The starting design is a 90-residue minibinder that lies against antibiotic biosynthesis monooxygenase from Actinomycetes, mainly through the binder's third and fourth helices. All structures and binding outcomes here are computed, and none is measured.

Target sequence: MIVRLWRAAVLTGQELEYDAFARDVSQPMFEQQEGFRGVMFSRSGERCLVITLWADQASLETLAASPRYHETVKRISALIQPETTTEVYEVQGGNLTGTSRTG

Starting binder sequence: MKAKELKKEIVDDLDVEDEEDREILKEMIDSMLNGNYESYAMALLEVIREKVKEGKKAEALEDLVLFARFEGGFSKEEAKKLLEKIKENQ

In silico complex, binder last:
């Protein structure tokens, strides 16, 4: 499993537009990608951290080639400051508890 | 194909005359290769290379500027100026 971390700063005054874009455009785009395993959109004020999880390296390569991904990135770039960073890690272990609270 | 060969092919096929502009191209590609998981950056660059081969230079450069920023953190204004030059020559 692969984790990708993306960091950016939202343009001042664009926070609600960014949140709506993440919910209505980015999330559905990610959810339709083969090998997608999860996404978290998070902010501390204008500072954004987006975490995505992918089955394997081939899934990320497929995302990279996706026209819908390219269009999404082009559109979101209008809401953020120029400087962004990306980090990619291989998941060594752990879990996410999506349904374990009922057990 | 190796990262150095892919980089060279993209720079050469975009065929920009200004040497400073060629250096900006190299820096954009390097930012992607240095700031990402290499196989992912290579996959992005392969898409860009195919667009250049199809004669879609402005579209390819637009993608390069976008992803050098998004994946490599490269946001120099010279890249935007280069993109504008290419669009005007289409």
């Amino acid at each position: 499993m692969i984790v990708r971390l993306w960091r950016a700063a939202v343009l001042t005054g664009q926070e609600l537009e960014y949140d709506a874009f993440a919910r209505d455009v980015s999330q559905p785009m990610f959810e339709q990608q083969e090998g997608f395993r999860g996404v978290m959109f998070s902010r501390s004020g204008e500072r954004c951290l987006v975490i995505t999880l992918w089955a394997d390296q081939a899934s990320l390569e497929t995302l990279a080639a996706s026209p819908r991904y390219h269009e999404t990135v082009k559109r979101i770039s209008a809401l953020i400051q120029p400087e962004t960073t990306t980090e990619v890690y291989e998941v060594q272990g752990g879990n996410l508890t999506g349904t374990s609270r009922t057990g | 194909m190796k990262a150095k060969e892919l980089k060279k092919e993209i720079v050469d096929d975009l065929d920009v005359e200004d040497e400073e502009d060629r250096e900006i191209l190299k820096e954009m590609i390097d930012s992607m290769l240095n700031g990402n998981y290499e196989s992912y950056a290579m996959a992005l660059l392969e898409v860009i290379r195919e667009k250049v081969k199809e004669g879609k230079k402005a579209e390819a450069l637009e993608d390069l500027v976008l992803f050098a920023r998004f994946e490599g953190g490269f946001s120099k204004e010279e890249a935007k100026k280069l993109l504008e030059k290419i669009k005007e020559n289409q």

Binder helix 3 sets Ser39, Tyr40, Ala43, Leu44 and Val47 along the target's helical surface from Gln57 to His70. On helix 4, Leu66, Phe67 and Phe70 gather around target Val73. Beside them, binder Arg69 hydrogen-bonds to the target backbone between Ser77 and Pro82, and binder Glu71 forms a salt bridge with target Arg4. Each mutant is built on, and compared with, the best design so far, called the template.

Does changing phenylalanine 70 to methionine and lysine 76 to serine hurt binding?

No, it is predicted to help, and this mutant becomes the template. Phe70 rests on target Trp6, Val73 and Ile76, whereas Met70 meets Val73, Ser77 and Ile80. A flexible hydrophobic chain may fit this patch better than a rigid ring. Binder loop position 76 makes no lasting contact either way, but neither substitution can be credited alone.

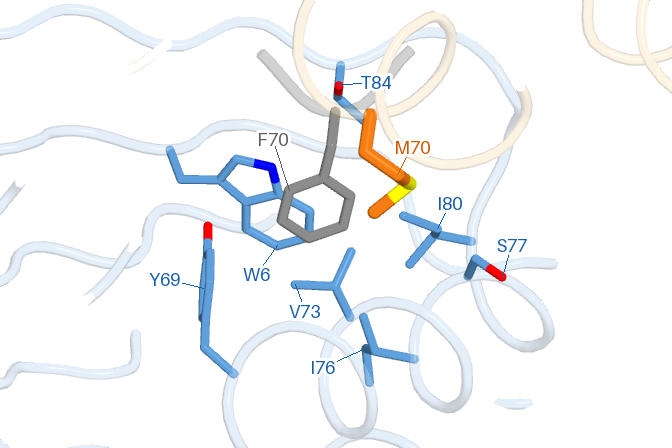
Phenylalanine 70 to methionine, with the old side chain gray, the new one orange and target residues, including Trp6, Val73 and Ile80, blue. Throughout, dashed lines are the polar contacts of just the one model drawn; only those that persist from model to model count as bonds in the text.

Is a mutant with alanine 43 to leucine and glutamate 62 to phenylalanine likely to gain or lose affinity?

It is predicted to lose a great deal. On helix 3, Leu43 touches target Glu61 just as alanine does. On helix 4, Phe62 lies against target Lys74 but cannot replace glutamate's salt bridge to it. The lost charge pair or the added bulk could be responsible.

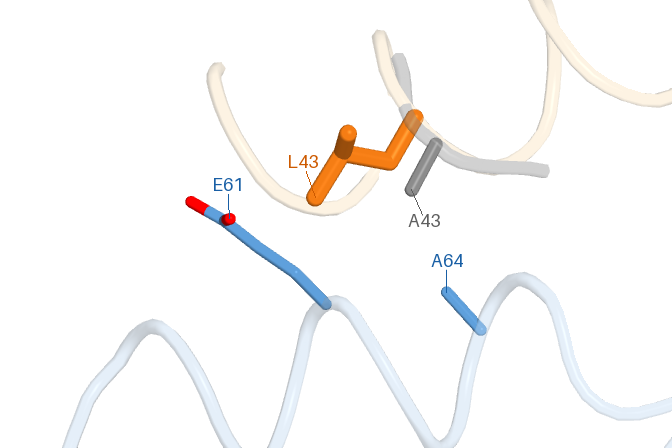
Alanine 43 to leucine, beside target Glu61 and Ala64.

How does arginine 69 to leucine compare with the template?

It is expected to underperform badly. Arg69 donates hydrogen bonds to the backbone of target Ser77, Ile80 and Gln81. Leucine still touches target Pro82 and makes a main-chain bond to Thr84, but its side chain has no donors, which probably explains the loss.

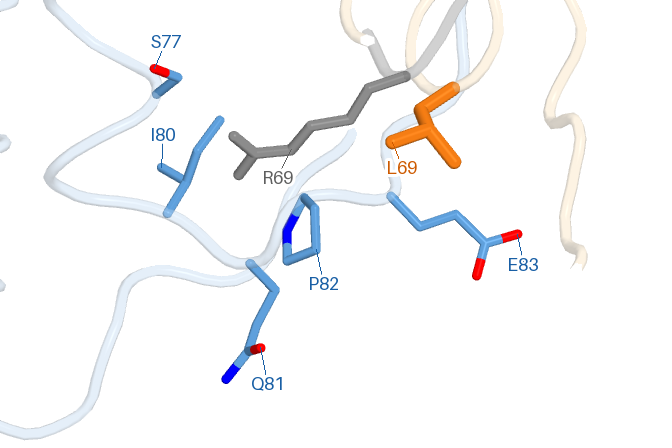
Arginine 69 to leucine, with target Ser77, Ile80, Gln81 and Pro82.

Do tyrosine 40 to isoleucine and leucine 44 to phenylalanine give a better, worse or equivalent binder?

The prediction is a much worse binder. Ile40 gives up the hydrogen bond to target Tyr69 and sits against Gln57, Leu60 and Val88. Phe44 keeps leucine's contact with target Ala64 and also reaches Tyr69. Redistributing bulk this way may disturb how helix 3 sits.

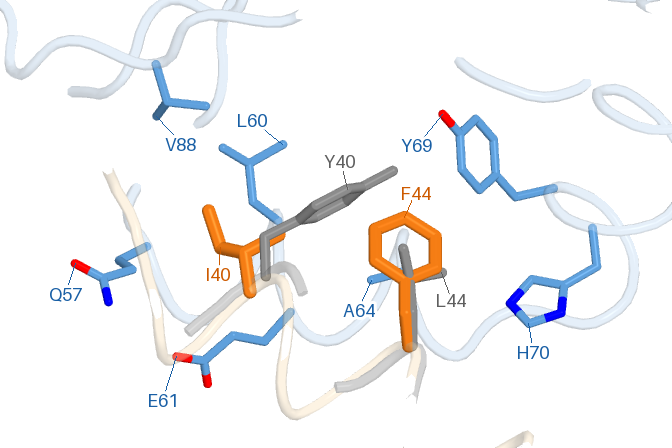
Tyrosine 40 to isoleucine and leucine 44 to phenylalanine, near target Leu60, Ala64 and Tyr69.

Does glutamate 71 to lysine hurt binding?

Yes, predicted binding suffers greatly. Glu71 pairs with target Arg4 and hydrogen-bonds to target Tyr69 and Thr86, while lysine finds no stable partner. Binder Arg69 also loses part of its hold. A positive charge is presumably unwelcome so near the target's arginine.

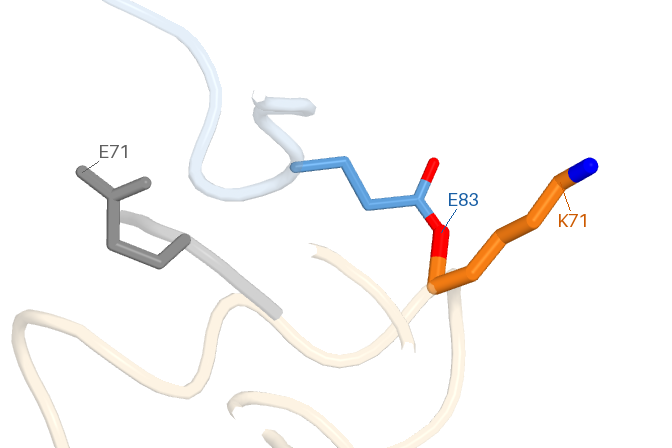
Glutamate 71 to lysine, with the old binder overlaid on the new pose and target Glu83 drawn.

Is leucine 66 to glutamine likely to raise or lower affinity?

Predicted affinity falls sharply. Leu66 packs against target Val73 and Lys74, whereas glutamine only grazes Val73 and Ser77. A polar amide seems a poor cover for valine and the hydrocarbon stem of lysine.

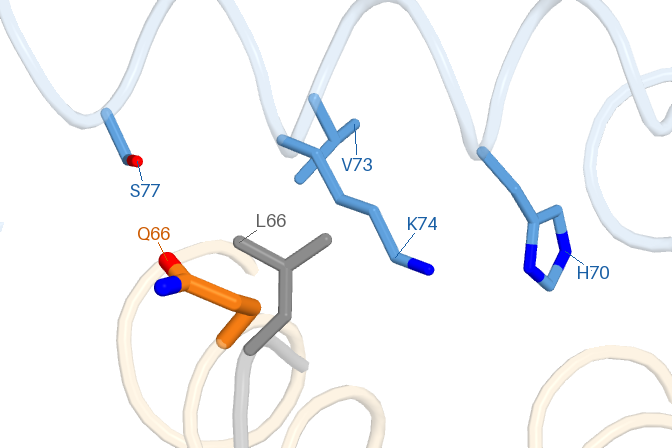
Leucine 66 to glutamine, facing target His70, Val73, Lys74 and Ser77.

How does tyrosine 40 to valine fare against the template?

It is predicted to roughly match the template, which stays unchanged. Valine keeps the contact with target Leu60 and adds Glu61, but loses Ala64 and the hydrogen bond to Tyr69. The ring therefore looks dispensable. That casts suspicion on Phe44 in the earlier pair, although isoleucine need not behave like valine.

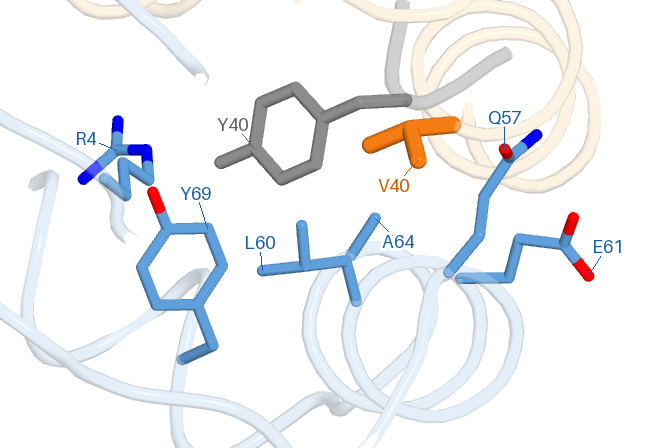
Tyrosine 40 to valine, with target Leu60, Glu61, Ala64 and Tyr69.

Is the binder better, worse or equivalent with leucine 66 to asparagine and alanine 79 to isoleucine?

It is modelled as worse. Asn66 trades leucine's packing against target Val73 and Lys74 for a hydrogen bond to Ser77, which may be too little compensation. Binder position 79, on helix 5, has no persistent target contact before or after, though an indirect effect remains possible.

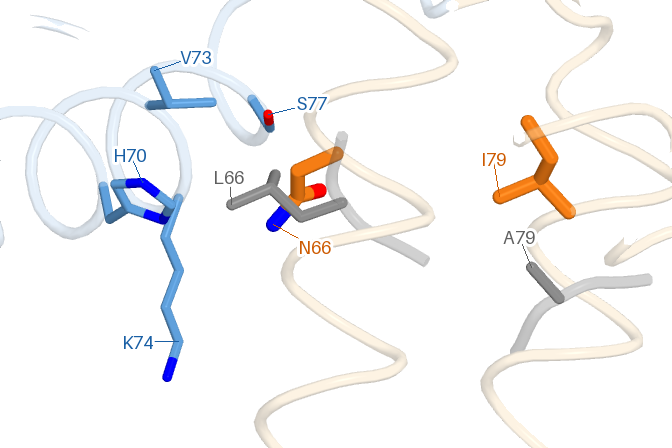
The mutant with leucine 66 to asparagine and alanine 79 to isoleucine, with target Val73, Lys74 and Ser77.

Does combining phenylalanine 67 to valine with arginine 69 to methionine hurt binding?

Yes, the computed loss is large. Phe67 nestles among target Tyr69, His70 and Val73, while the smaller valine hardly reaches His70. Met69 makes a main-chain bond to target Thr84 but cannot reproduce arginine's side-chain hydrogen bonds. Both losses plausibly loosen helix 4.

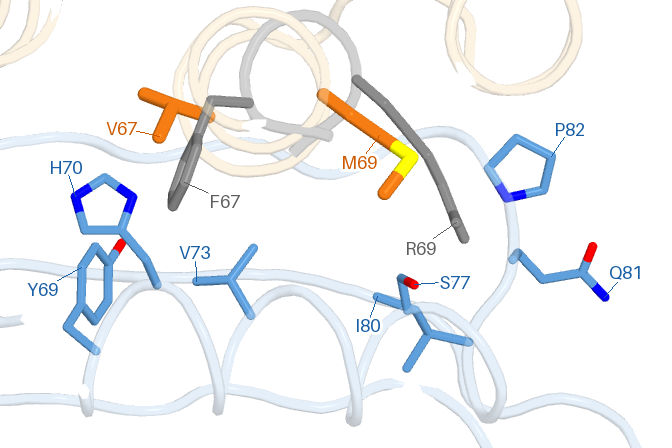
Arginine 69 to methionine and phenylalanine 67 to valine, near target His70, Val73, Ser77 and Pro82.

Is the serine 39 to tyrosine mutant likely to gain or lose affinity?

Likely neither: predicted affinity holds, and the template is kept. Ser39 on helix 3 hydrogen-bonds to target Gln57 and Glu61, whereas tyrosine lies across both and Leu60. Binder Tyr37 meanwhile lets go of target Gln57. The gains and losses may simply cancel.

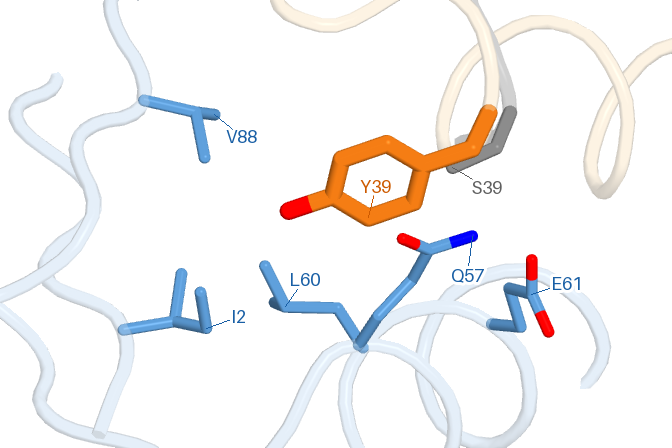
Serine 39 to tyrosine, beside target Gln57, Leu60 and Glu61.

How do tyrosine 37 to proline and leucine 44 to isoleucine compare with the template?

They are predicted to outperform it, and both are carried forward. In the loop before helix 3, Pro37 keeps the contact with target Val88 but drops Gln57. Ile44 touches target Ala64 as leucine does, and binder Tyr40 gains a hydrogen bond to target Arg4. Proline may steady the loop, but the contacts do not single out a cause.

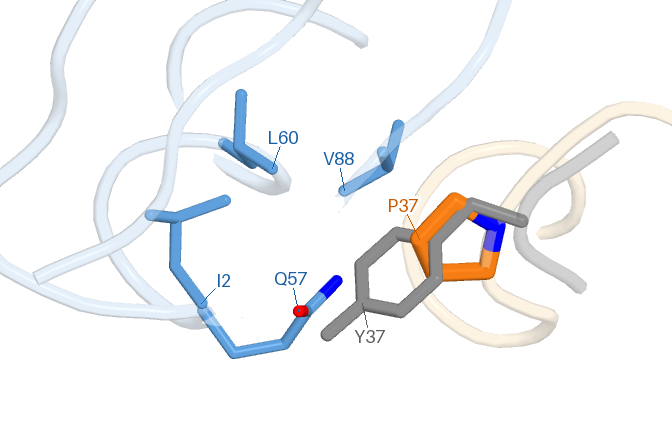
Tyrosine 37 to proline, with target Ile2, Gln57, Leu60 and Val88.

Do leucine 66 to glutamate and arginine 69 to glutamine make the binder better, worse or equivalent?

Far worse, according to the prediction. Glu66 retains target Lys74 and hydrogen-bonds to Ser77, but leaves Val73. Gln69 still touches target Pro82, yet loses arginine's bonds to the backbone of Ser77, Ile80, Gln81 and Pro82. Glutamine has donors but may lack the reach, and either substitution could contribute.

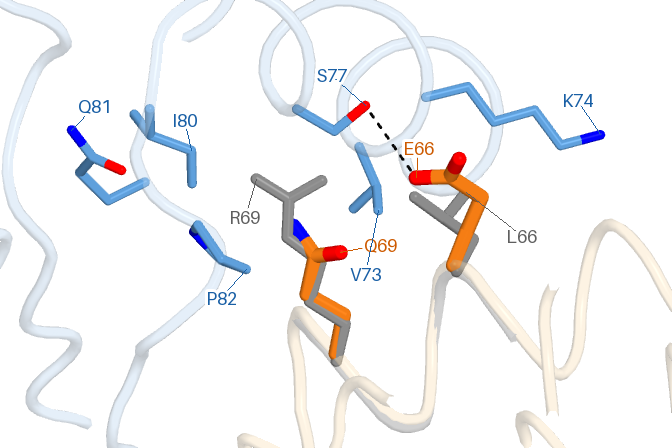
Arginine 69 to glutamine and leucine 66 to glutamate, among target Val73, Lys74, Ser77 and Pro82.

Does isoleucine 44 to tyrosine hurt binding?

Yes, modelled binding is much weaker. Isoleucine rests on target Ala64, while tyrosine extends to target Tyr69 and His70 as well, and binder Phe67 loses target Val73. The ring probably crowds the neighbouring packing, as Phe44 may have done. Touching more of the target does not guarantee a better fit.

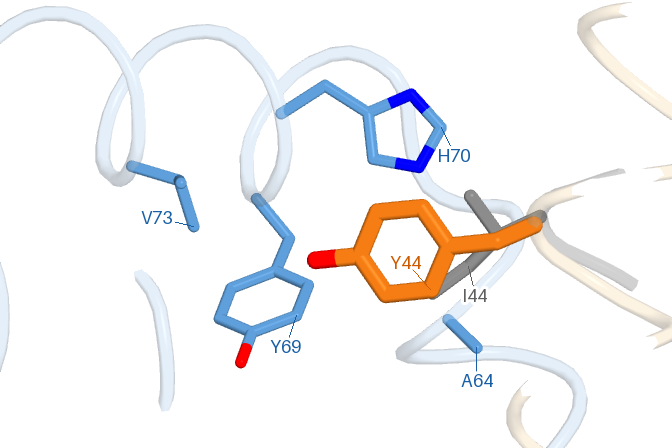
Isoleucine 44 to tyrosine, facing target Ala64, Tyr69, His70 and Val73.

Is changing methionine 70 to phenylalanine likely to gain or lose affinity?

It is predicted to lose affinity. In this template, both side chains contact target Trp6, Val73 and Ile80. Phenylalanine exchanges target Ser77 for Ile76, and its main chain bonds to target Thr84 instead of Trp6. This single substitution supports methionine's part in the first improvement, perhaps through flexibility.

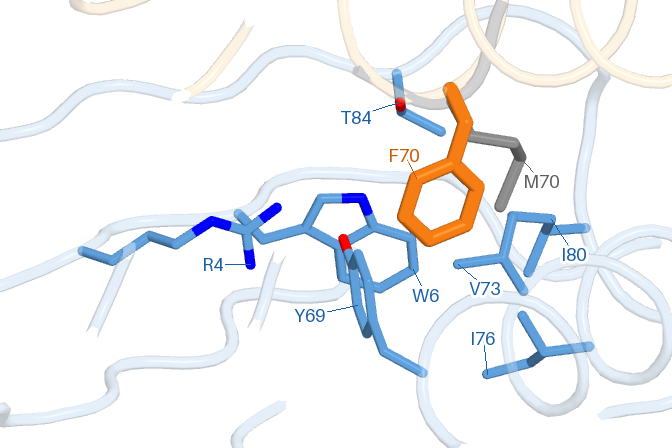
Methionine 70 to phenylalanine, with target Trp6, Val73, Ile76 and Ile80.

How does leucine 66 to glutamine perform on the present template?

It is again expected to fall far short. This time glutamine hydrogen-bonds to target Ser77, but it still forfeits leucine's packing against Val73 and Lys74. As with asparagine, a polar bond apparently cannot stand in for hydrophobic contact here.

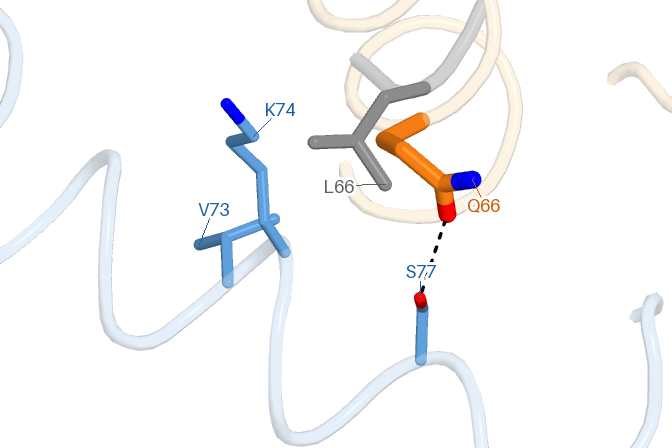
Leucine 66 to glutamine, beside target Val73, Lys74 and Ser77.

Is a binder with glutamate 62 to tryptophan and glycine 73 to histidine better, worse or equivalent?

It is computed to be far worse. In the template, Glu62 only brushes target Lys74, and Gly73, in the loop after helix 4, skims target Thr84. The mutant cannot be placed reliably on the target, so contacts cannot explain the result. Added bulk or the loss of glycine's backbone freedom might matter.

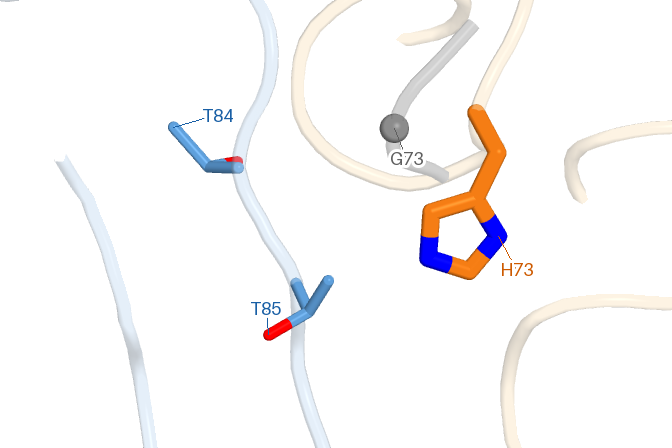
Glycine 73 to histidine, near target Thr84 and Thr85.

Does leucine 66 to valine hurt binding?

No, predicted binding improves, and valine joins the template. It stays against target Lys74 while giving up Val73. Binder Asp63 gains a salt bridge to that lysine, and binder Lys51 brings a like charge near it. Both also appear with the preceding Gln66 mutant, so the bridge alone cannot explain the gain. A compact side chain that remains hydrophobic may be the difference.

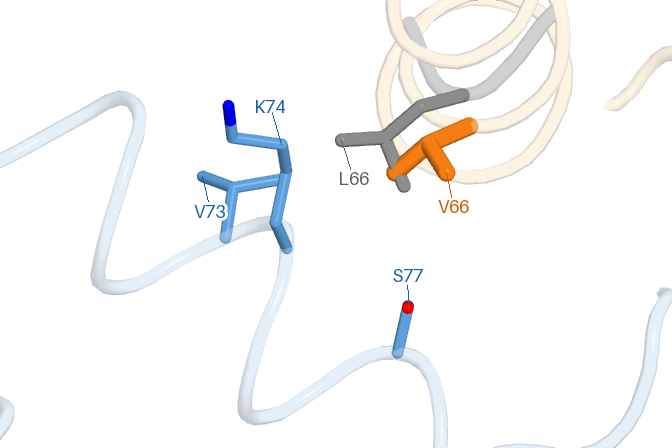
Leucine 66 to valine, with target Val73, Lys74 and Ser77.

The best design overall carries tyrosine 37 to proline, leucine 44 to isoleucine, leucine 66 to valine, phenylalanine 70 to methionine and lysine 76 to serine. It is predicted to bind far better than the starting design, with a confidently modelled interface.

Final binder sequence: MKAKELKKEIVDDLDVEDEEDREILKEMIDSMLNGNPESYAMAILEVIREKVKEGKKAEALEDLVVFARMEGGFSSEEAKKLLEKIKENQ

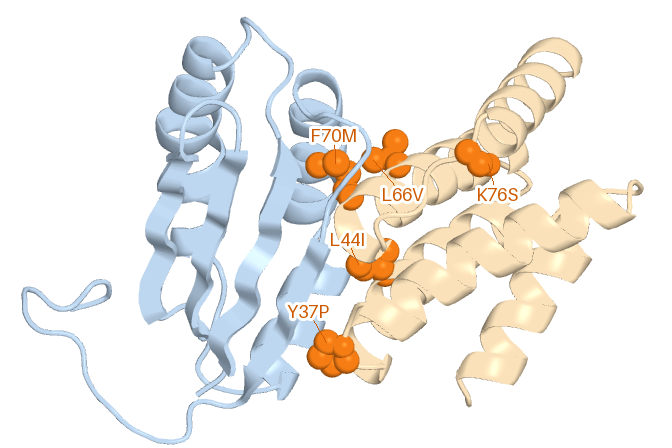
The whole final complex, with the target pale blue, the binder pale orange and side chains that differ from the start as orange spheres.

What does this target want from a binder?

The predictions favor a hydrophobic face on helix 4 with charged anchors beside it. Binder Arg69 bonds to the target backbone at Ser77, Ile80 and Gln81, and binder Glu71 pairs with target Arg4. Methionine is preferred to phenylalanine at binder position 70, against target Trp6, Val73 and Ile80, and valine to leucine at 66. Binder Phe67 seems worth keeping, though it is never changed alone.

On helix 3, the predictions favor an aliphatic residue at 44, with isoleucine doing well alongside loop Pro37, and they tolerate tyrosine at 39 or valine at 40. They argue against polar side chains at 66, aromatic rings at 44, a positive charge at 71, replacing Arg69, and adding bulk at 62 and 73 together.